Side-chain changes in a minibinder against a DUF302 domain-containing protein

The target, a betaproteobacterial DUF302 domain-containing protein or one domain of it: MKSVVSILAVTLTLATQAFAAPPKPMSLDDSASFLIDAPTAEKIWKETTPARVTKLYPIRKFRFVSEITGGFTENKTCVVTARAMLLPVVLLPVQGTKVVYAPIKSATAFDAVPSLSREQCQGVARTKLKEAIQSLSASLAAS

The starting binder, 65 residues long: DIWYPEPDGFPISDSIRSVADEFKRGGIPYRLLYRQRGKIVDVLLQFKDENGEFQNLLRDSFRLQ

Folding the sequences together gives this model.
């Protein structure tokens, strides 16, 4: 009798694990697509944000949001603004609209670098996102 | 919603002012646009891209007192 129950319990456990939902992303990215993509932004958020900050602001109640904008000026200067934000989940916009955000805290990093290739400008976007997240995280940790 | 050119005397955030100052020093064409929603003023900084078209770069909001 005990052996039969053990076999059934193992079978049910495997079936349950097979249908587990994927975890929610830590962040949302609302950026110009050529500068950065959402998987890259998520990786930078995960690698840059201190664990203390993510414990203080769990994804069930809060969401980290990034917005990287910019491109090339007419004189071939790469201009990039990275904005890192913390919002309550209830204030997240529906369907990727470019609405004015009302974050609890935000930080911005900017650069203008002449004569870059497209790939180098994308590198600036990654660097500025990391800097904006670091600044936001420092502000959140000091609260 | 209608955006209007930079009015005299409207406050702007330190971050938008800093970027505008960098653009001015670097000779990069830019403009500021404003939109008022009651006591909320939206500010939009745009840069002129390689096609000669203005693109959004930075936006912020502030509340009139």
């Amino acid at each position: 009798m005990k052996s039969v129950v053990s076999i059934l319990a193992v079978t049910l456990t495997l079936a349950t694990q097979a249908f587990a939902a994927p975890p929610k992303p830590m962040s949302l990215d609302d950026s110009a697509s050529f500068l950065i993509d959402a998987p890259t932004a998520e990786k930078i958020w995960k690698e840059t944000t201190p664990a203390r900050v993510t414990k203080l602001y769990p994804i069930r109640k809060f969401r980290f949001v990034s917005e990287i904008t910019g491109g090339f000026t007419e004189n071939k200067t790469c201009v990039v603004t990275a904005r890192a934000m913390l919002l309550p989940v209830v204030l997240l916009p529906v369907q990727g609209t470019k609405v004015v955000y009302a974050p609890i805290k935000s930080a911005t990093a900017f650069d203008a670098v002449p004569s870059l290739s497209r790939e180098q400008c994308q590198g600036v976007a990654r660097t500025k996102l990391k800097e904006a997240i670091q600044s936001l995280s420092a502000s959140l940790a000091a609260s | 919603d209608i955006w209007y050119p930079e009015p005299d005397g409207f406050p702007i955030s330190d971050s938008i002012r800093s970027v505008a100052d960098e653009f001015k020093r670097g000779g990069i064409p830019y403009r500021l646009l404003y939109r008022q929603r009651g006591k909320i003023v939206d500010v939009l900084l745009q840069f002129k891209d390689e096609n000669g078209e203005f693109q959004n770069l930075l936006r912020d909001s502030f509340r009139l007192q």

The site lay mainly on the target's strands, comprising T69 to E74, K76, T77, V79, T81, R83, T108, F110 and A112. The binder's first helix rested against target F110, while its second and third strands met the stretch from T69 to E74 and the nearby V79 and T81. All structures and binding outcomes described here came from computational prediction, not measurement. Each design altered the best binder so far, called the reference.

1. R37K and F47D were made together. In the binder's first strand, R37 had only grazed target V100, while F47, in the second, had packed against target G70, G71, T73 and V79. The design was predicted to bind far worse, and no reliable pose emerged. Placing a charge on a largely nonpolar patch was the likelier cause, although the two changes were not separated.

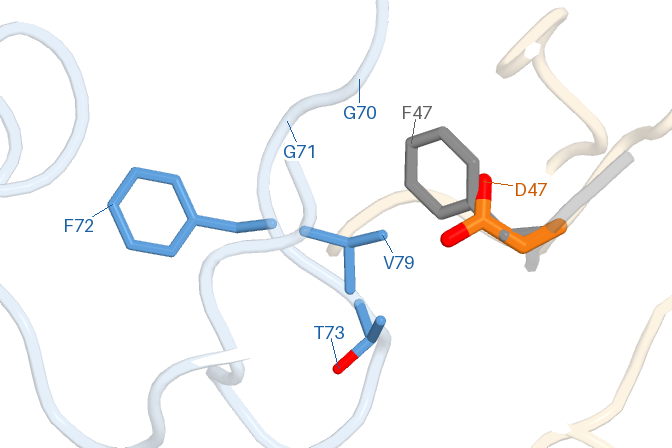
Binder change F47D beside target G70, G71, F72, T73 and V79, with the old side chain gray, the new one orange and target residues blue. The close-ups each come from a single predicted structure, whose polar contacts are dashed; only those that persist from model to model count as bonds in the text.

2. D49H replaced a second-strand residue whose backbone had hydrogen-bonded to that of target E74. The modelled interaction was essentially unchanged, so the reference stood. H49 brushed target G71 and F72, and binder E50 gained packing against F72, perhaps offsetting the lost bond.

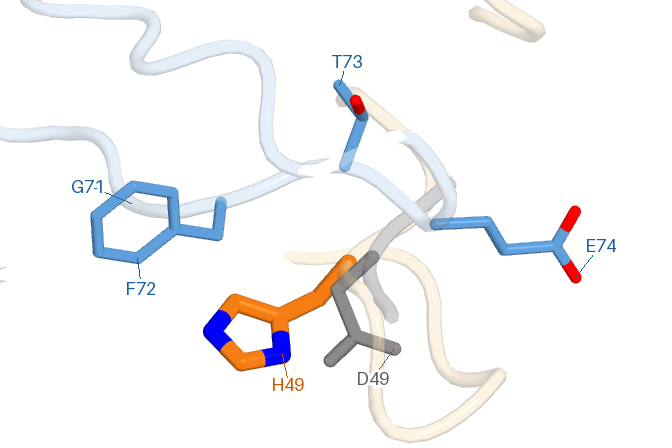
Binder change D49H near target G71, F72, T73 and E74.

3. F47W enlarged the ring that had covered target G70, G71, T73 and V79. The calculation strongly disfavored it and could not place the binder with confidence. Glycines expose flat backbone on which a ring can lie, but this spot probably could not accommodate tryptophan's size or shape.

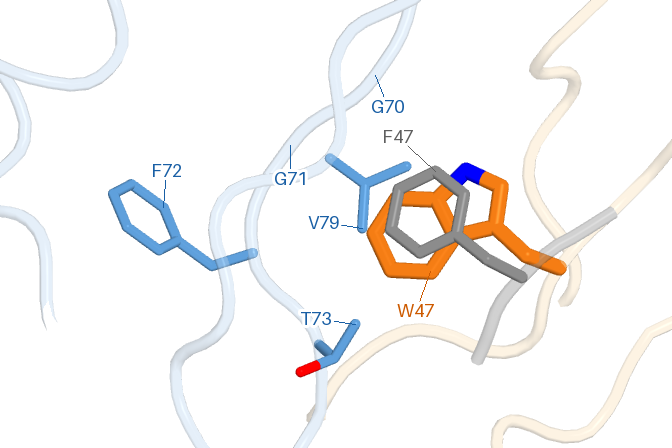
Binder change F47W with target G70 to T73 and V79.

4. E22K reversed a charge in the first helix, where E22 had made marginal contact with target F110. The predicted effect was neutral, and the change was not kept. K22 packed against F110, but binder K48 lost its packing on target E74, so gain and loss may have cancelled.

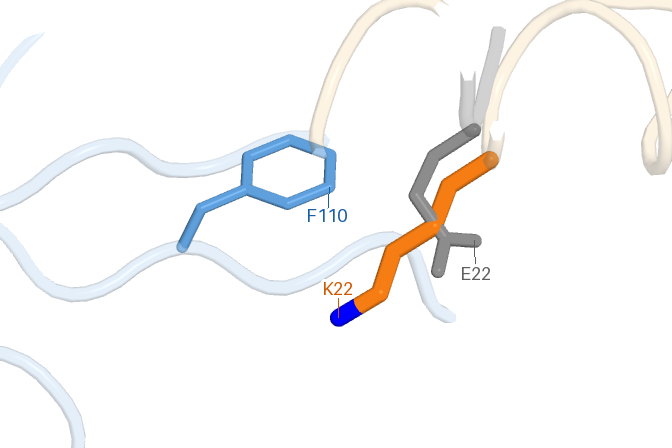
Binder change E22K beside target F110.

5. N56Q lengthened a third-strand side chain that had lightly touched target T69 and G70. The design was predicted to bind much more weakly and had no dependable pose. Such faint contacts did not explain why one extra methylene cost so much.

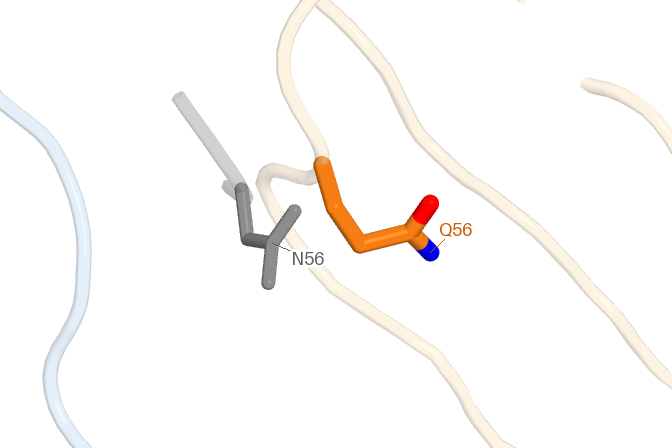
Binder change N56Q, with no target residue close enough to be drawn.

6. G26K added a long side chain to the first helix, where glycine had made no lasting target contact. The design was predicted to bind better and became the reference. K26 hydrogen-bonded to the backbone of target A112, although binder F47 lost its packing on target V79. The new bond probably helped, and lysine may also have steadied the helix, since it forms helices more readily than glycine.

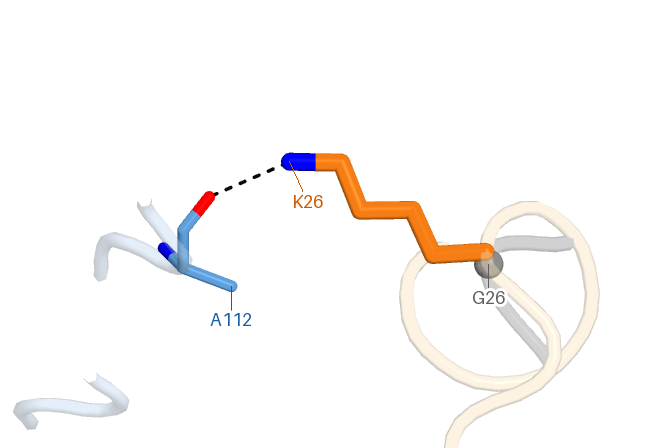
Binder change G26K near target A112.

7. D49N removed the charge from a residue that, in this reference, only skimmed target F72, T73 and E74. The predicted effect was positive, and the change was carried forward. N49 kept those light contacts, while binder Q55 gained a hydrogen bond to the backbone of target G70. Less repulsion from target E74 might have contributed, but histidine had brought no gain here earlier, so a subtle adjustment of the strands was also plausible.

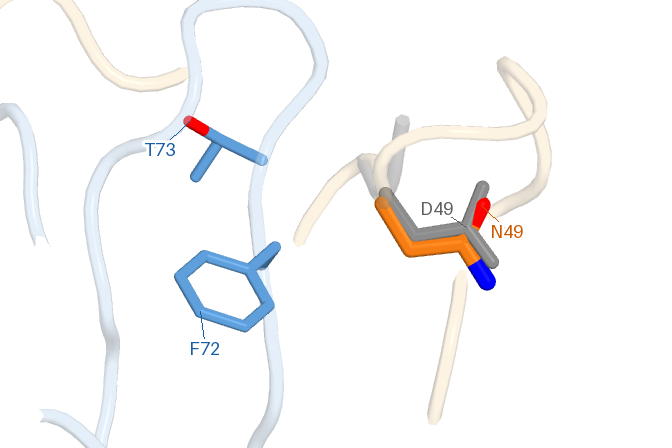
Binder change D49N beside target F72 and T73.

8. E22Q neutralized a helix residue that by now lay against target F110. The calculation showed no clear preference, leaving the reference in place. Q22 held the same contact, and binder K26 gained packing against target A112. Charge at position 22 seemed to matter little.

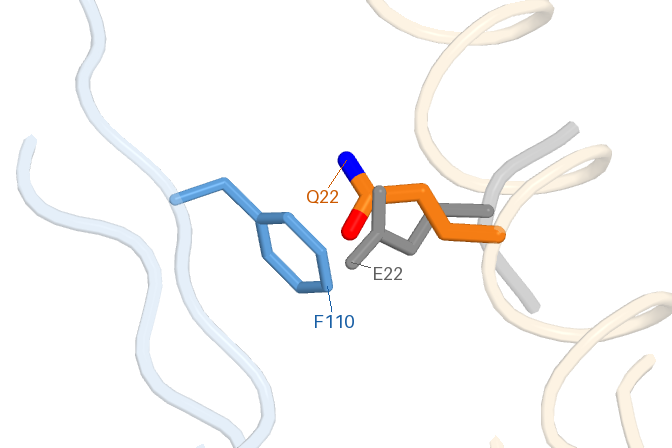
Binder change E22Q next to target F110.

9. N49Y put an aromatic ring where asparagine had grazed target F72, T73 and E74. Predicted binding stayed about level, and N49 was retained. Y49 packed against target G70 and G71 and hydrogen-bonded to the G70 backbone. However, binder Q55 lost its own bond to G70, and binder L57 lost its backbone bond to target T69. The tyrosine apparently traded existing contacts for new ones.

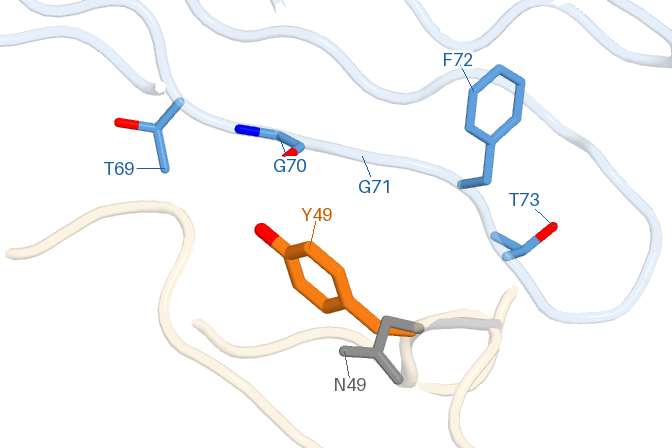
Binder change N49Y along target T69 to T73.

10. K26F and Q55Y replaced helix and third-strand residues that had hydrogen-bonded to the target backbone at A112 and G70, respectively. The modelled interaction became far weaker, and both were dropped. F26 and Y55 rested against those same partners without the bonds. Ring packing seemed a poor substitute for bonding to exposed backbone, though neither change could be blamed individually.

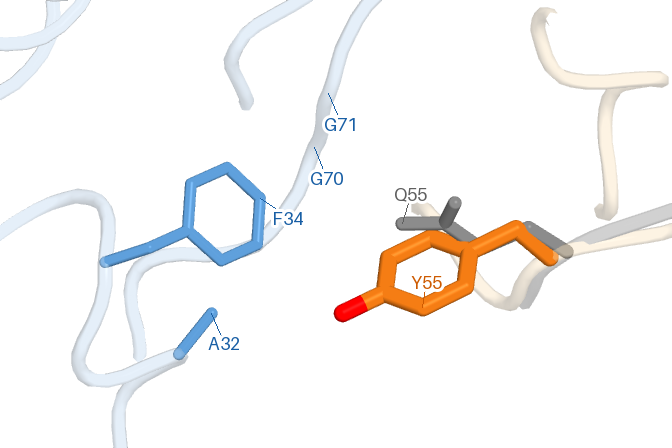
Binder change Q55Y with target A32, F34, G70 and G71.

11. E22D shortened the acidic side chain lying against target F110. The design was predicted to bind about as well as the reference and was set aside. D22 still reached F110, suggesting that this contact tolerated differences in length as well as charge.

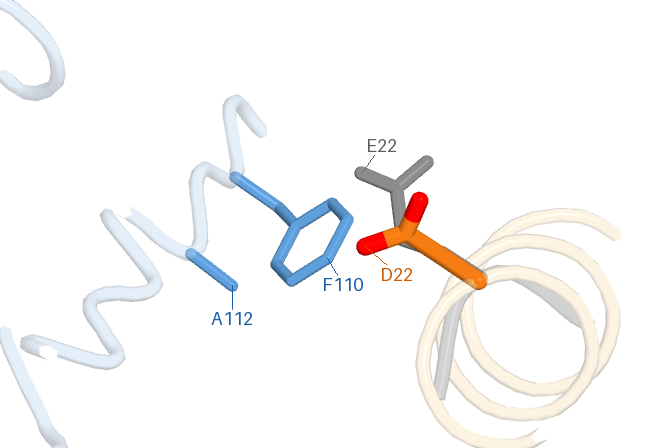
Binder change E22D near target F110 and A112.

12. F47K substituted a flexible, positively charged chain for the ring over target G70, G71, T73 and V79. The predicted effect was strongly negative, with no trustworthy pose. Taken with the aspartate and tryptophan designs, this implied that the patch needed both nonpolar character and a close fit.

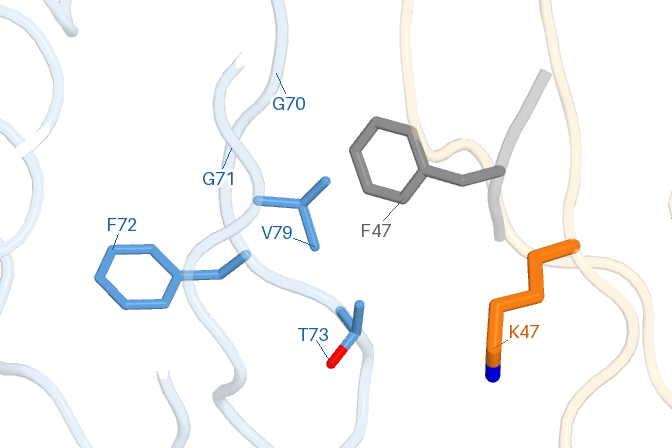
Binder change F47K with target G70 to T73 and V79.

13. F23L trimmed a hydrophobic helix residue that had contacted target V79 and F110. The design was predicted to bind more tightly and became the reference. L23 packed against F110 alone. The contacts did not account for the gain, although a smaller side chain might have let the helix sit more comfortably.

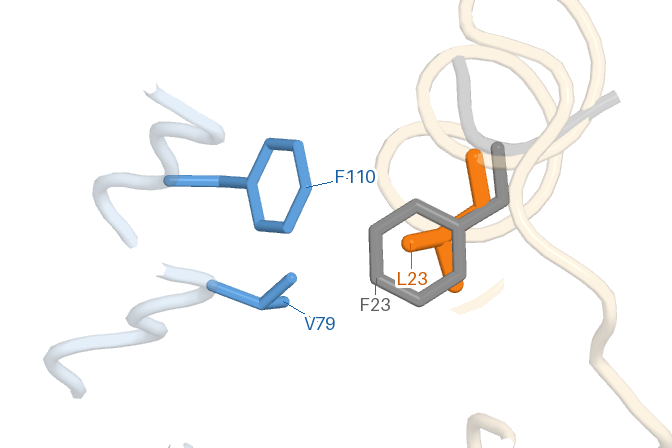
Binder change F23L near target V79 and F110, with the old binder laid onto the new pose.

14. E6V and E22Q removed two acidic groups. E6, in a loop, had made no consistent target contact, while E22 had leaned on target F110. The calculation favored the pair, and both were carried forward. The binder shifted on the target, yet V6 still lacked a steady partner and Q22 stayed against F110. E22Q alone had been neutral before F23L was added, so the gain could have come from V6, from Q22 in its new setting, or from both.

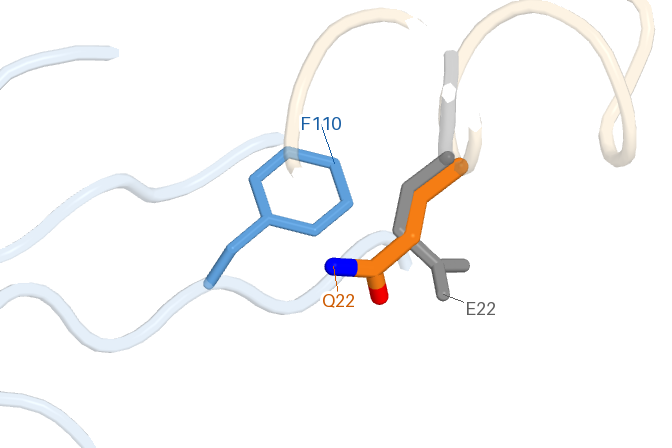
Binder change E22Q beside target F110.

15. V19I enlarged a helix residue that had packed against target F110, and N49D restored the acid where asparagine had brushed target F72, T73 and E74. The modelled interaction was about as strong as before, and the reference stood. I19 and D49 kept those contacts, but the pose moved: binder S15 gained a hydrogen bond to target T108, and binder Q55 lost its bond to target G70. That bond had first appeared with D49N, so opposing effects may have been hidden within the pair.

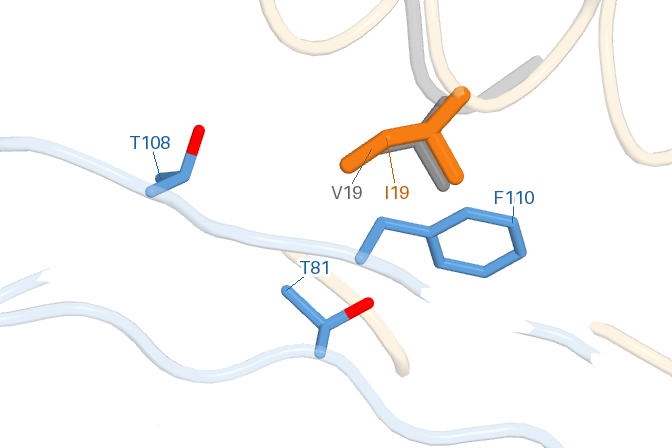
Binder change V19I with target T81, T108 and F110.

16. S15A removed a hydroxyl from a helix residue that had just reached target T108, and F62H altered a third-strand residue with no stable target contact. The predicted effect was neutral, and neither was kept. A15 still grazed T108 and H62 found no regular partner, suggesting that both positions were peripheral.

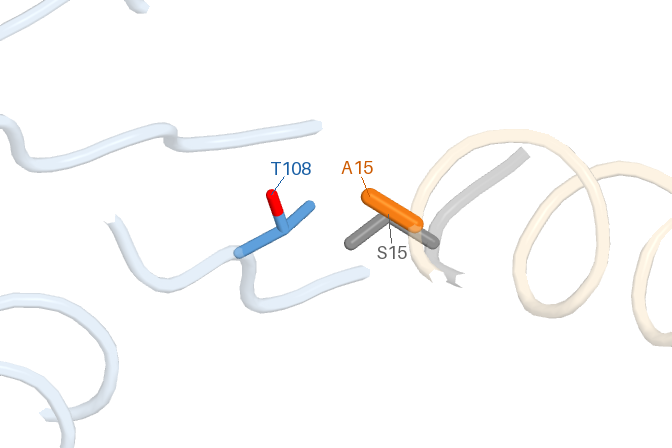
Binder change S15A near target T108.

The best binder overall was design 14, which carried E6V, E22Q, F23L, G26K and D49N. It was predicted to bind far better than the start, and its interface was modelled with confidence.

Its sequence: DIWYPVPDGFPISDSIRSVADQLKRKGIPYRLLYRQRGKIVDVLLQFKNENGEFQNLLRDSFRLQ

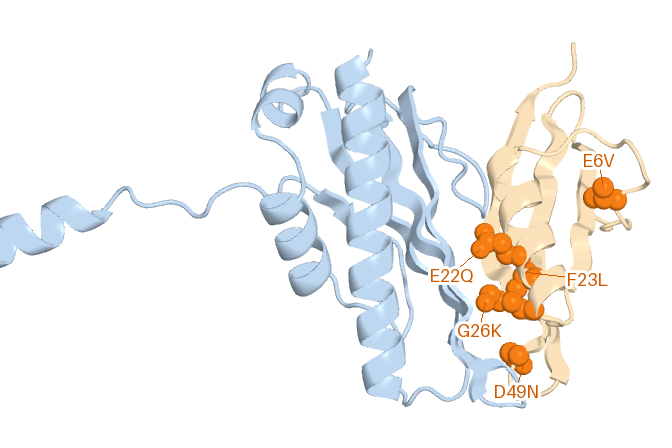
The whole final complex, with the target pale blue, the binder pale orange and side chains that differ from the start as orange spheres.

The predictions favored a binder with phenylalanine at position 47, covering target G70, G71, T73 and V79, and modest aliphatic side chains, V19 and L23, against target F110. Position 22 accepted several polar residues. Lysine was favored at 26, where it finally packed against target A112, and asparagine at 49, alongside a Q55 hydrogen bond to the target's G70 backbone.

Several unvaried binder residues completed the modelled interface. E50 paired its backbone with that of target F72 and formed a salt bridge with target K76, while L57 bonded to target T69 and packed against V79 and T81. Binder I28, L58 and R59 met target T73, T108 and R83, respectively. The predictions argued against a charge or a larger ring at 47, glutamine at 56, and replacing both K26 and Q55 with aromatic residues.